The starting design is an antibody Fv modelled against SdhE, an FAD assembly factor from Betaproteobacteria. All structures and effects here come from computational prediction, and real binding may differ.

Target: MTAYDPIELKRIRWRSRRGLLELDLVLEKFFAGPFDQLAPAQIDAYRRLLDLPDTDFLDVVNGKADLDDSELMAIVAILRSL

Starting design: VH: QVQLQESGPGLVKPSETLSLTCTVSGFSVSGYRNHWVRQAPGKGLEWLGVIFVTGSTDYNTPFTSRLTISVDTSKNQFSLKLSSVTAADTAVYYCARAERRAFDHWGQGTLVTVSS VL: EIVLTQSPDFQSVTPKEKVTITCRASQSVRNDLHWYQQKPDQSPKLLIKHASTLQSGIPSRFSGSGSGTDFTLTINSLEAEDAATYYCQQYDESPITFGQGTKLEIK

Predicted structure:
Amino acid sequence: MTAYDPIELKRIRWRSRRGLLELDLVLEKFFAGPFDQLAPAQIDAYRRLLDLPDTDFLDVVNGKADLDDSELMAIVAILRSL
Amino acid sequence: QVQLQESGPGLVKPSETLSLTCTVSGFSVSGYRNHWVRQAPGKGLEWLGVIFVTGSTDYNTPFTSRLTISVDTSKNQFSLKLSSVTAADTAVYYCARAERRAFDHWGQGTLVTVSS
Amino acid sequence: EIVLTQSPDFQSVTPKEKVTITCRASQSVRNDLHWYQQKPDQSPKLLIKHASTLQSGIPSRFSGSGSGTDFTLTINSLEAEDAATYYCQQYDESPITFGQGTKLEIK
Repeated sequence: MTAYDPIELKRIRWRSRRGLLELDLVLEKFFAGPFDQLAPAQIDAYRRLLDLPDTDFLDVVNGKADLDDSELMAIVAILRSL
Repeated sequence: QVQLQESGPGLVKPSETLSLTCTVSGFSVSGYRNHWVRQAPGKGLEWLGVIFVTGSTDYNTPFTSRLTISVDTSKNQFSLKLSSVTAADTAVYYCARAERRAFDHWGQGTLVTVSS
Repeated sequence: EIVLTQSPDFQSVTPKEKVTITCRASQSVRNDLHWYQQKPDQSPKLLIKHASTLQSGIPSRFSGSGSGTDFTLTINSLEAEDAATYYCQQYDESPITFGQGTKLEIK
């Protein structure tokens, strides 16, 4: 029994490949270790981040904009540290 | 002007490796997700795989053991190698660029025939 | 893997008529569904992206609609140059898949 659905994990990894080099390099680092440490609720928050347009997501990761959602911003803090 | 152009041998013997190159111009090969798609004569389109901007790849399930997609940024090219080919691999091979998950530009296609 | 089923497989149509082609996905692809036109001996050409967005340079007689599992490509007032095979394609889940194609011929 896993803590999170493997099919959904595969979809999350596919959707994380955005096509902007700077963003995709950060997300590769995220999947190299930090993602595996997330609780299921945090994985759900990351899944919601994936709904952002690519350029908005990059702006948030680069610190050019914040989101009005503390669960999302907890994940963003991790992404900004990478 | 964005262009993609496939090149490589049109005839390959069974059991050998099919090798194709896509030369791109008007954009950097490392700035977009680049795909290979094929079409057997009279049939529909079949996705083979992608090389991402980071250099990582993903391949369609039937091809995971036989397919390699690679990039050469100095030549602005990406390539396909498909090993252990059979007659079932006879097809027109297309390279295509993805922008925001749609294939907005395609090469003209190159027919590869697998025959003794 | 997500199977895309197009309908009809083939249609012979009269110019100026409205044509509707459907694409049904075996599970939701949200709006990550795209339509291509392929004329004989040519590479595919993108018509509609993200279910409903018309690609630059494509005539306005083409439109797309739908979301989730059911999608439609519409050609209003068909022209002779629209004789081609049409494919839907999803990018929401690997592997990327295409519909089997719909061939349109003009009477």

Binder residues carry H: (heavy chain) or L: (light chain), target residues have no prefix, and numbering runs sequentially along each chain.

The Fv sits across the target's R17 to L20 loop and the helices on either side. CDR-L3 and CDR-H2 gather around W14, and CDR-H2 continues along L21, D24 and E28. CDR-H1 meets the loop, while the light chain faces R11 and R15. This design is the first template, the running best against which each step is compared.

Q: In CDR-L3, L:Y91 rests against W14 and hydrogen-bonds to it through the backbone. What does L:Y91R do?

A: It is predicted to be harmful, and no reliable pose emerges. A flexible, charged side chain is probably a poor replacement for a ring beside tryptophan, especially on an arginine-rich surface.

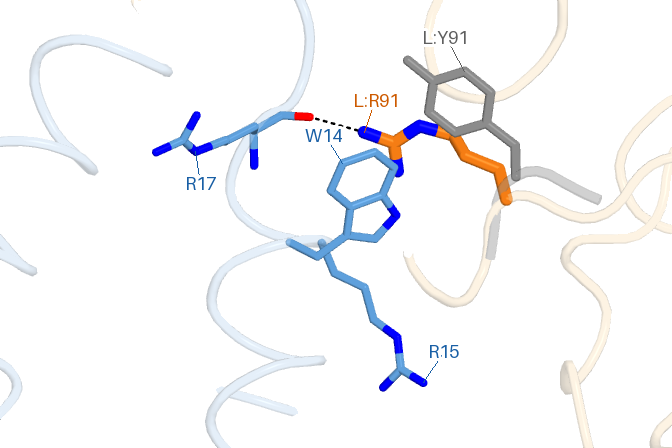
L:Y91R is shown with the old side chain in gray, the new one in orange, and target residues W14, R15 and R17 in blue. Here and below, any dashes link polar atoms that lie close in one sampled model; the text follows the consensus of the predictions, so the two can differ.

Q: L:I96, in the same loop, also touches W14. How does L:I96W fare?

A: This substitution is predicted to be very harmful, leaving the Fv without a convincing placement. The space beside W14 may be too tight for a second tryptophan.

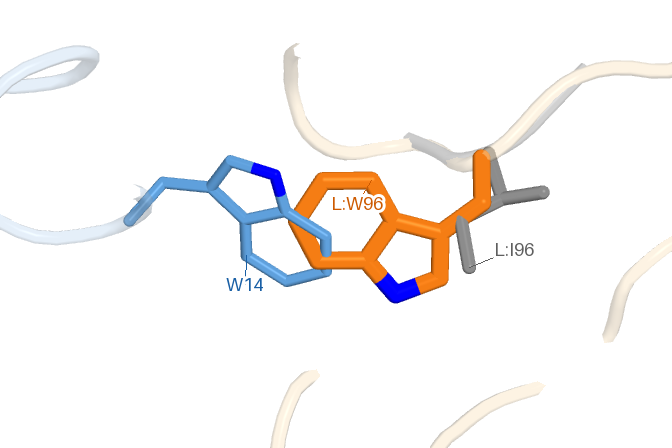
L:I96W is laid onto the template's pose beside W14.

Q: H:T54 in CDR-H2 lies against D24 and E28 and hydrogen-bonds to E28. What if H:T54L is combined with L:I96F, next to W14?

A: The pair is predicted to be very harmful, and its pose is uncertain. Leucine lacks threonine's hydroxyl, and phenylalanine may crowd W14, but the two effects cannot be separated.

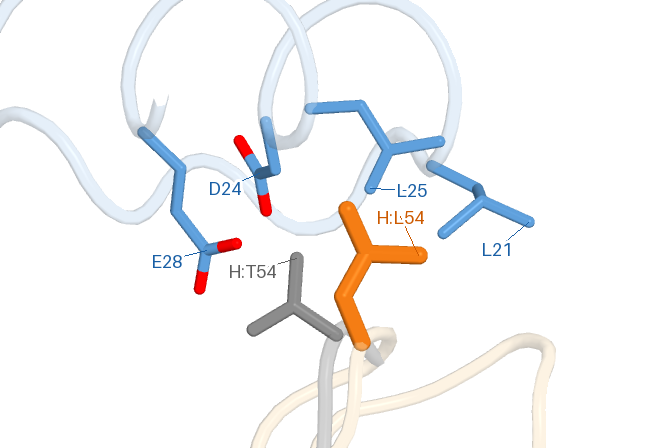
H:T54L is laid onto the template's pose near L21, D24, L25 and E28.

Q: H:G31 in CDR-H1 only grazes G19. What comes of H:G31L?

A: It is predicted to be harmless but no gain, so the template stays. Leucine reaches L21, and H:R101 forms a salt bridge with D54. Meanwhile H:R33 loses its hydrogen bond to the R18 backbone and H:V53 leaves G19, so gains and losses may cancel.

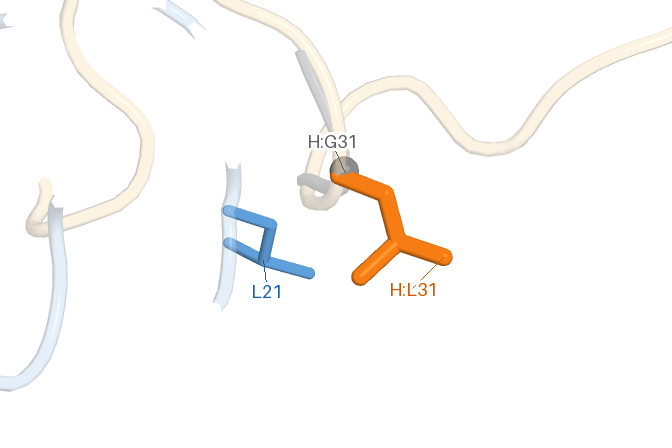
H:G31L appears beside L21, with the template laid onto the new pose.

Q: In CDR-H2, H:F52 lies against W14 and R17, and H:V53 against G19, L21 and D24. What happens with H:F52I and H:V53W together?

A: They are predicted to be harmless, with little net change. Isoleucine only brushes R17 and E28, while tryptophan settles on L25. In the shifted pose, H:R33 trades its R18 hydrogen bond for contact with R17 and a salt bridge to D24. H:R100 pairs with D54, and L:D92 loses its bridge to R11. The rearrangement seems to compensate for the lost packing.

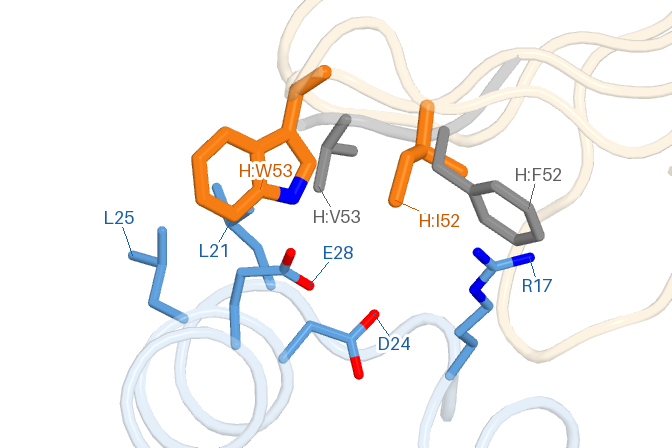
H:V53W and H:F52I appear near R17, L21, D24, L25 and E28, with the template laid onto the new pose.

Q: What if H:F52W alone enlarges the ring that meets W14 and R17?

A: The larger ring is predicted to be harmless, without benefit. It keeps both partners, which may explain the tolerance. The pose shifts, adding salt bridges from H:R33 to D24 and H:R101 to D54, but breaking the links of H:R33 to R18, H:V53 to G19 and L:D92 to R11.

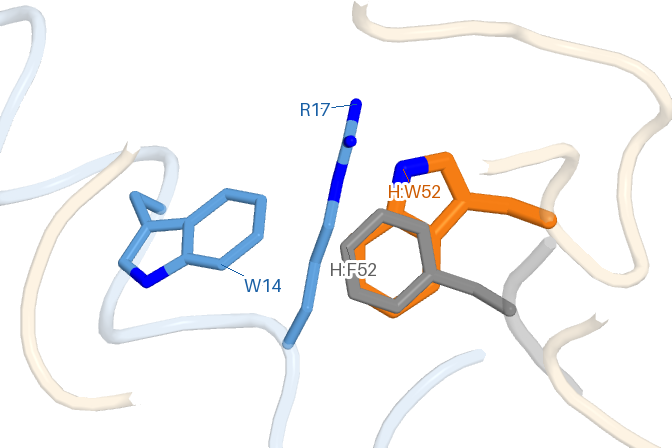
H:F52W is shown with W14 and R17.

Q: L:R30 in CDR-L1 leans on R15, close to the positive charges of both R11 and R15. How does L:R30E fare alongside H:G31T, at the edge of G19?

A: The combination is predicted to be harmful. An acid might seem a natural partner for those arginines, but with no dependable pose and two substitutions, the cause remains open.

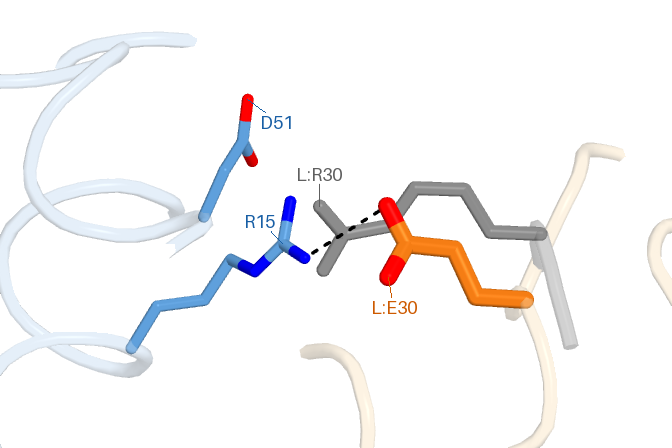
L:R30E is shown with R15 and D51.

Q: What does H:G31S do on its own, where glycine skims G19?

A: It is predicted to be harmless and essentially neutral. Serine makes no lasting contact with the target, which suggests a peripheral position.

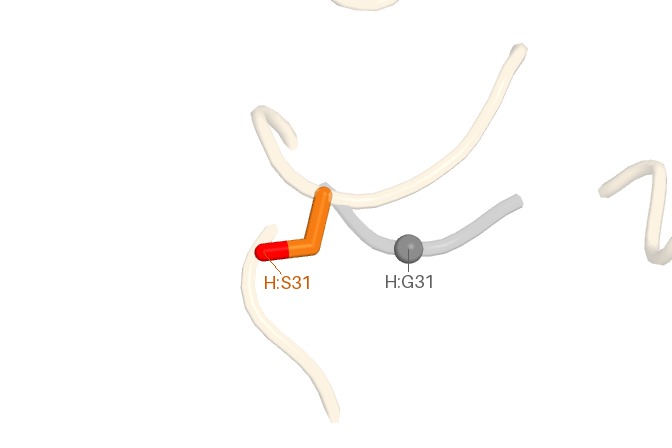
H:G31S is shown, with no target residue near enough to draw.

Q: H:R33 in CDR-H1 touches G19 and hydrogen-bonds to the backbone of R17 and R18. What is the effect of H:R33I?

A: It is predicted to be very helpful, and this variant becomes the template. Isoleucine gives up the hydrogen bonds but stays on G19, and H:T54 gains contact with L25. A compact nonpolar side chain probably covers the glycine without the cost of holding a positive charge near two arginines.

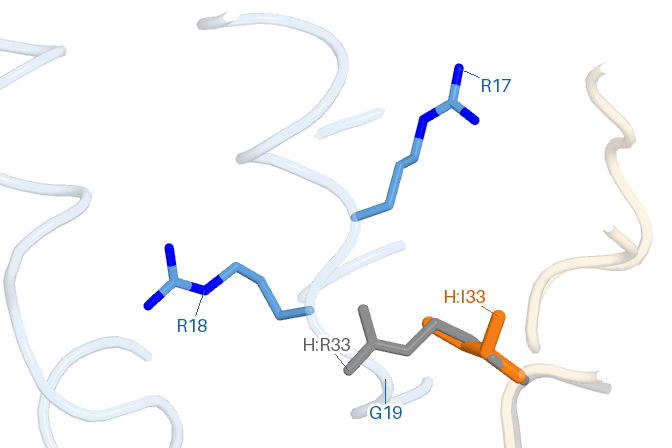
H:R33I is shown with R17, R18 and G19.

Q: In the new template, L:R30 leans on R15 and forms a salt bridge with D51, while H:F52 still meets W14 and R17. What follows from H:F52Q with L:R30Q?

A: Together they are predicted to be harmful. H:Q52 keeps only R17, L:Q30 scarcely reaches R15 and has no bridge to D51, and L:Q27 loses a hydrogen bond to R11. Either substitution could be responsible.

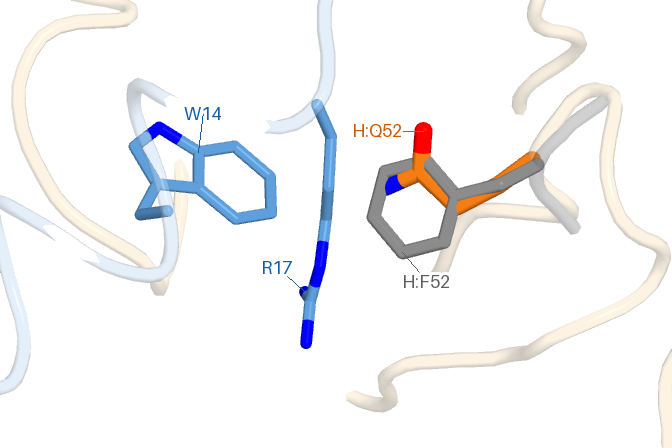
H:F52Q is shown with W14 and R17.

Q: H:F52 and L:I96 both touch W14. How about H:F52D with L:I96F?

A: This pairing is predicted to be very harmful, and no trustworthy pose is found. Putting a charge on one side of W14 and extra bulk on another plausibly spoils its nonpolar surroundings.

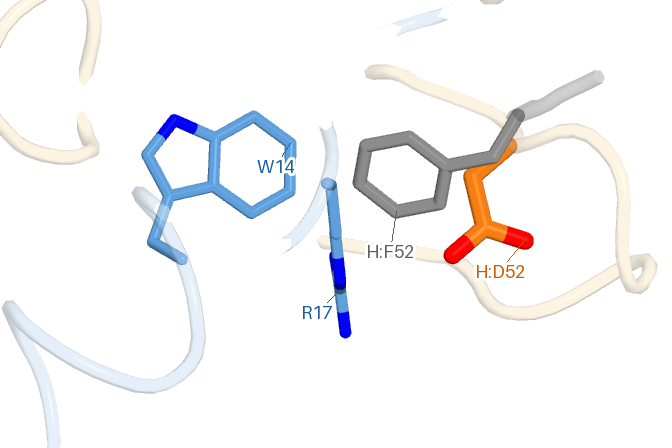
H:F52D is shown with W14 and R17.

Q: L:S94 in CDR-L3 touches W14 and makes a backbone hydrogen bond to K10. What does L:S94G change?

A: Little overall, as it is predicted to be harmless. Glycine has only glancing contact with K10 and W14, so serine's interactions appear dispensable.

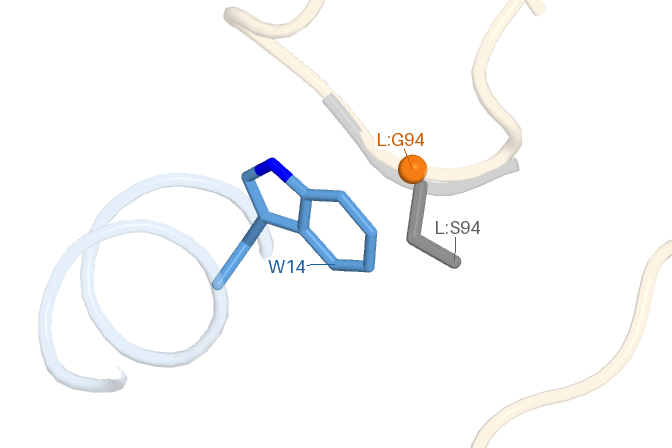
L:S94G is shown with W14.

Q: H:S56 in CDR-H2 hydrogen-bonds to E28. What about H:S56T?

A: Threonine is predicted to be harmless, with no advantage, and is not kept. It retains the bond to E28, presumably because the hydroxyl survives, and adds one to R17 without evident reward.

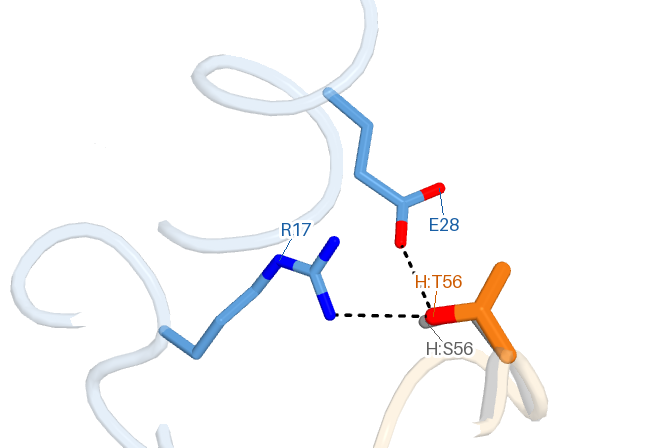
H:S56T is shown with R17 and E28.

Q: H:I33 covers G19, and L:R30 meets R15 and D51. What results from H:I33P with L:R30T?

A: The two are predicted to be very harmful. Proline hardly reaches G19, and threonine has no stable contact. H:V50 comes off W14, H:V53 off G19 and L:Q27 off R11, while H:R101 nears the like-charged R18. Both chains seem to loosen, though neither substitution can be singled out.

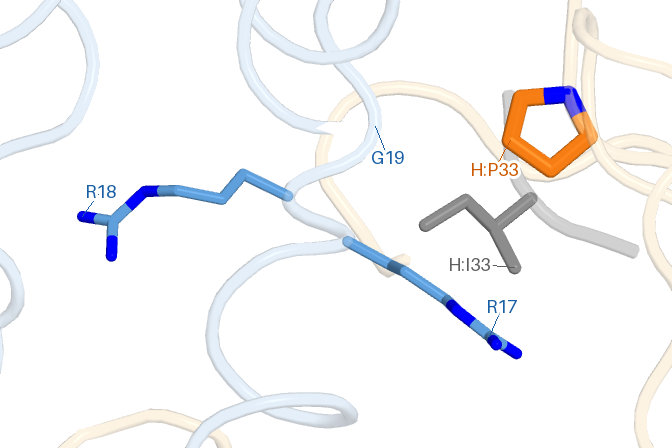
H:I33P is shown with R17, R18 and G19.

Q: What if H:I33G removes the side chain over G19 while H:F52K replaces the ring against W14 and R17?

A: This is predicted to be very harmful. Glycine loses touch with the target, and lysine keeps only R17, whose charge it shares. The pose shifts, taking H:V50 from W14 and H:V53 from G19 and D24. H:R100 and H:R101 gain hydrogen bonds to the target loop's backbone, with H:R101 close to the charge of R18. Lost packing and repulsion likely outweigh those bonds.

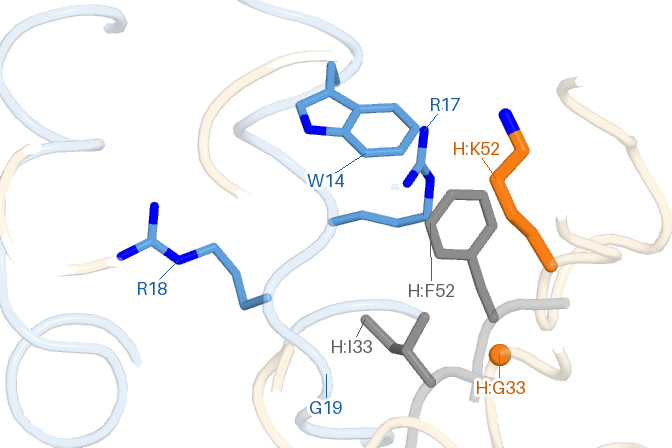
H:F52K and H:I33G are shown with W14, R17, R18 and G19.

Q: How does L:R30F alone fare, replacing the arginine that touches R15 and pairs with D51?

A: It is predicted to be very harmful. The ring lies on R11 instead, L:Q27 loses its bond to R11, H:D58 leaves W14, and H:R101 approaches the like-charged R15. Arginine's reach and polar tip may help position the light chain despite the positive charge nearby.

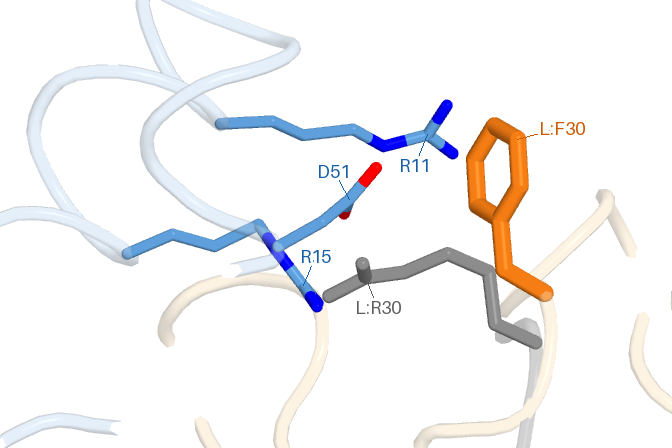
L:R30F is shown with R11, R15 and D51.

Q: L:E93 in CDR-L3 lies against R11 and forms a salt bridge with it, whereas L:Q55 in CDR-L2 has no regular contact. What do L:E93L and L:Q55H do together?

A: They are predicted to be very helpful, and both enter the template. Leucine lies along K10 and R11, although the salt bridge and a backbone hydrogen bond from L:S28 to R11 are lost. L:H55 stays clear of the target. Packing on the nonpolar stems of lysine and arginine is the likelier explanation, but neither substitution is tested alone.

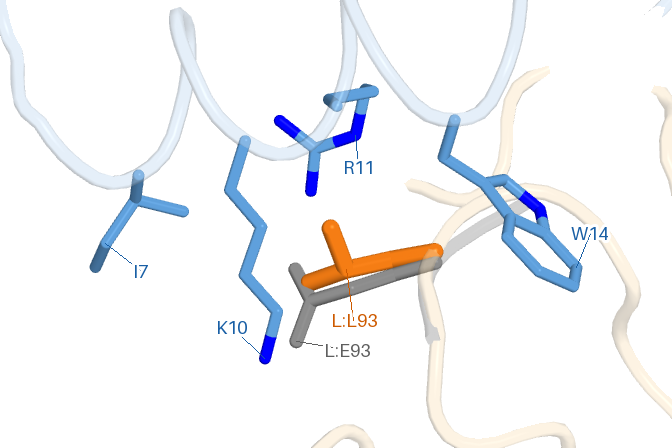
L:E93L is shown with I7, K10, R11 and W14.

The best design of the series carries H:R33I, L:Q55H and L:E93L. It is predicted to be far better than the start, with a confidently modelled interface.

Final design: VH: QVQLQESGPGLVKPSETLSLTCTVSGFSVSGYINHWVRQAPGKGLEWLGVIFVTGSTDYNTPFTSRLTISVDTSKNQFSLKLSSVTAADTAVYYCARAERRAFDHWGQGTLVTVSS VL: EIVLTQSPDFQSVTPKEKVTITCRASQSVRNDLHWYQQKPDQSPKLLIKHASTLHSGIPSRFSGSGSGTDFTLTINSLEAEDAATYYCQQYDLSPITFGQGTKLEIK

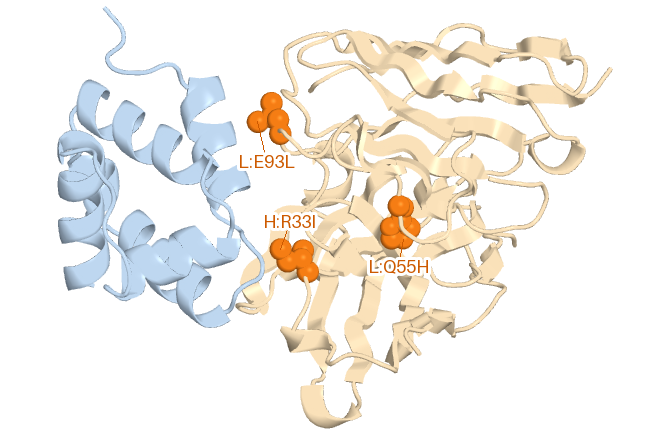
The whole complex shows the target in pale blue and the binder in pale orange, with the side chains changed from the start as orange spheres.

Against this target, the predictions favor a snug, largely nonpolar enclosure for W14, built from H:W47, H:V50, H:F52, L:Y91 and L:I96, with H:D58 and L:S94 alongside. They favor isoleucine at H:33 over G19 and, probably, leucine at L:93 along K10 and R11. H:V53 covers G19, L21 and D24, hydroxyl side chains at H:54 and H:56 bond to E28, and L:Q27 and L:D92 give R11 polar partners. Arginine remains the preferred residue at L:30, although its bridge to D51 is not among the final contacts.

The predictions tolerate leucine or serine at H:31, tryptophan at H:52, threonine at H:56 and glycine at L:94. They disfavor arginine at H:33 or L:91, tryptophan at L:96 and phenylalanine at L:30. Paired substitutions also caution, less directly, against polar or charged residues at H:52, glycine or proline at H:33, and phenylalanine at L:96.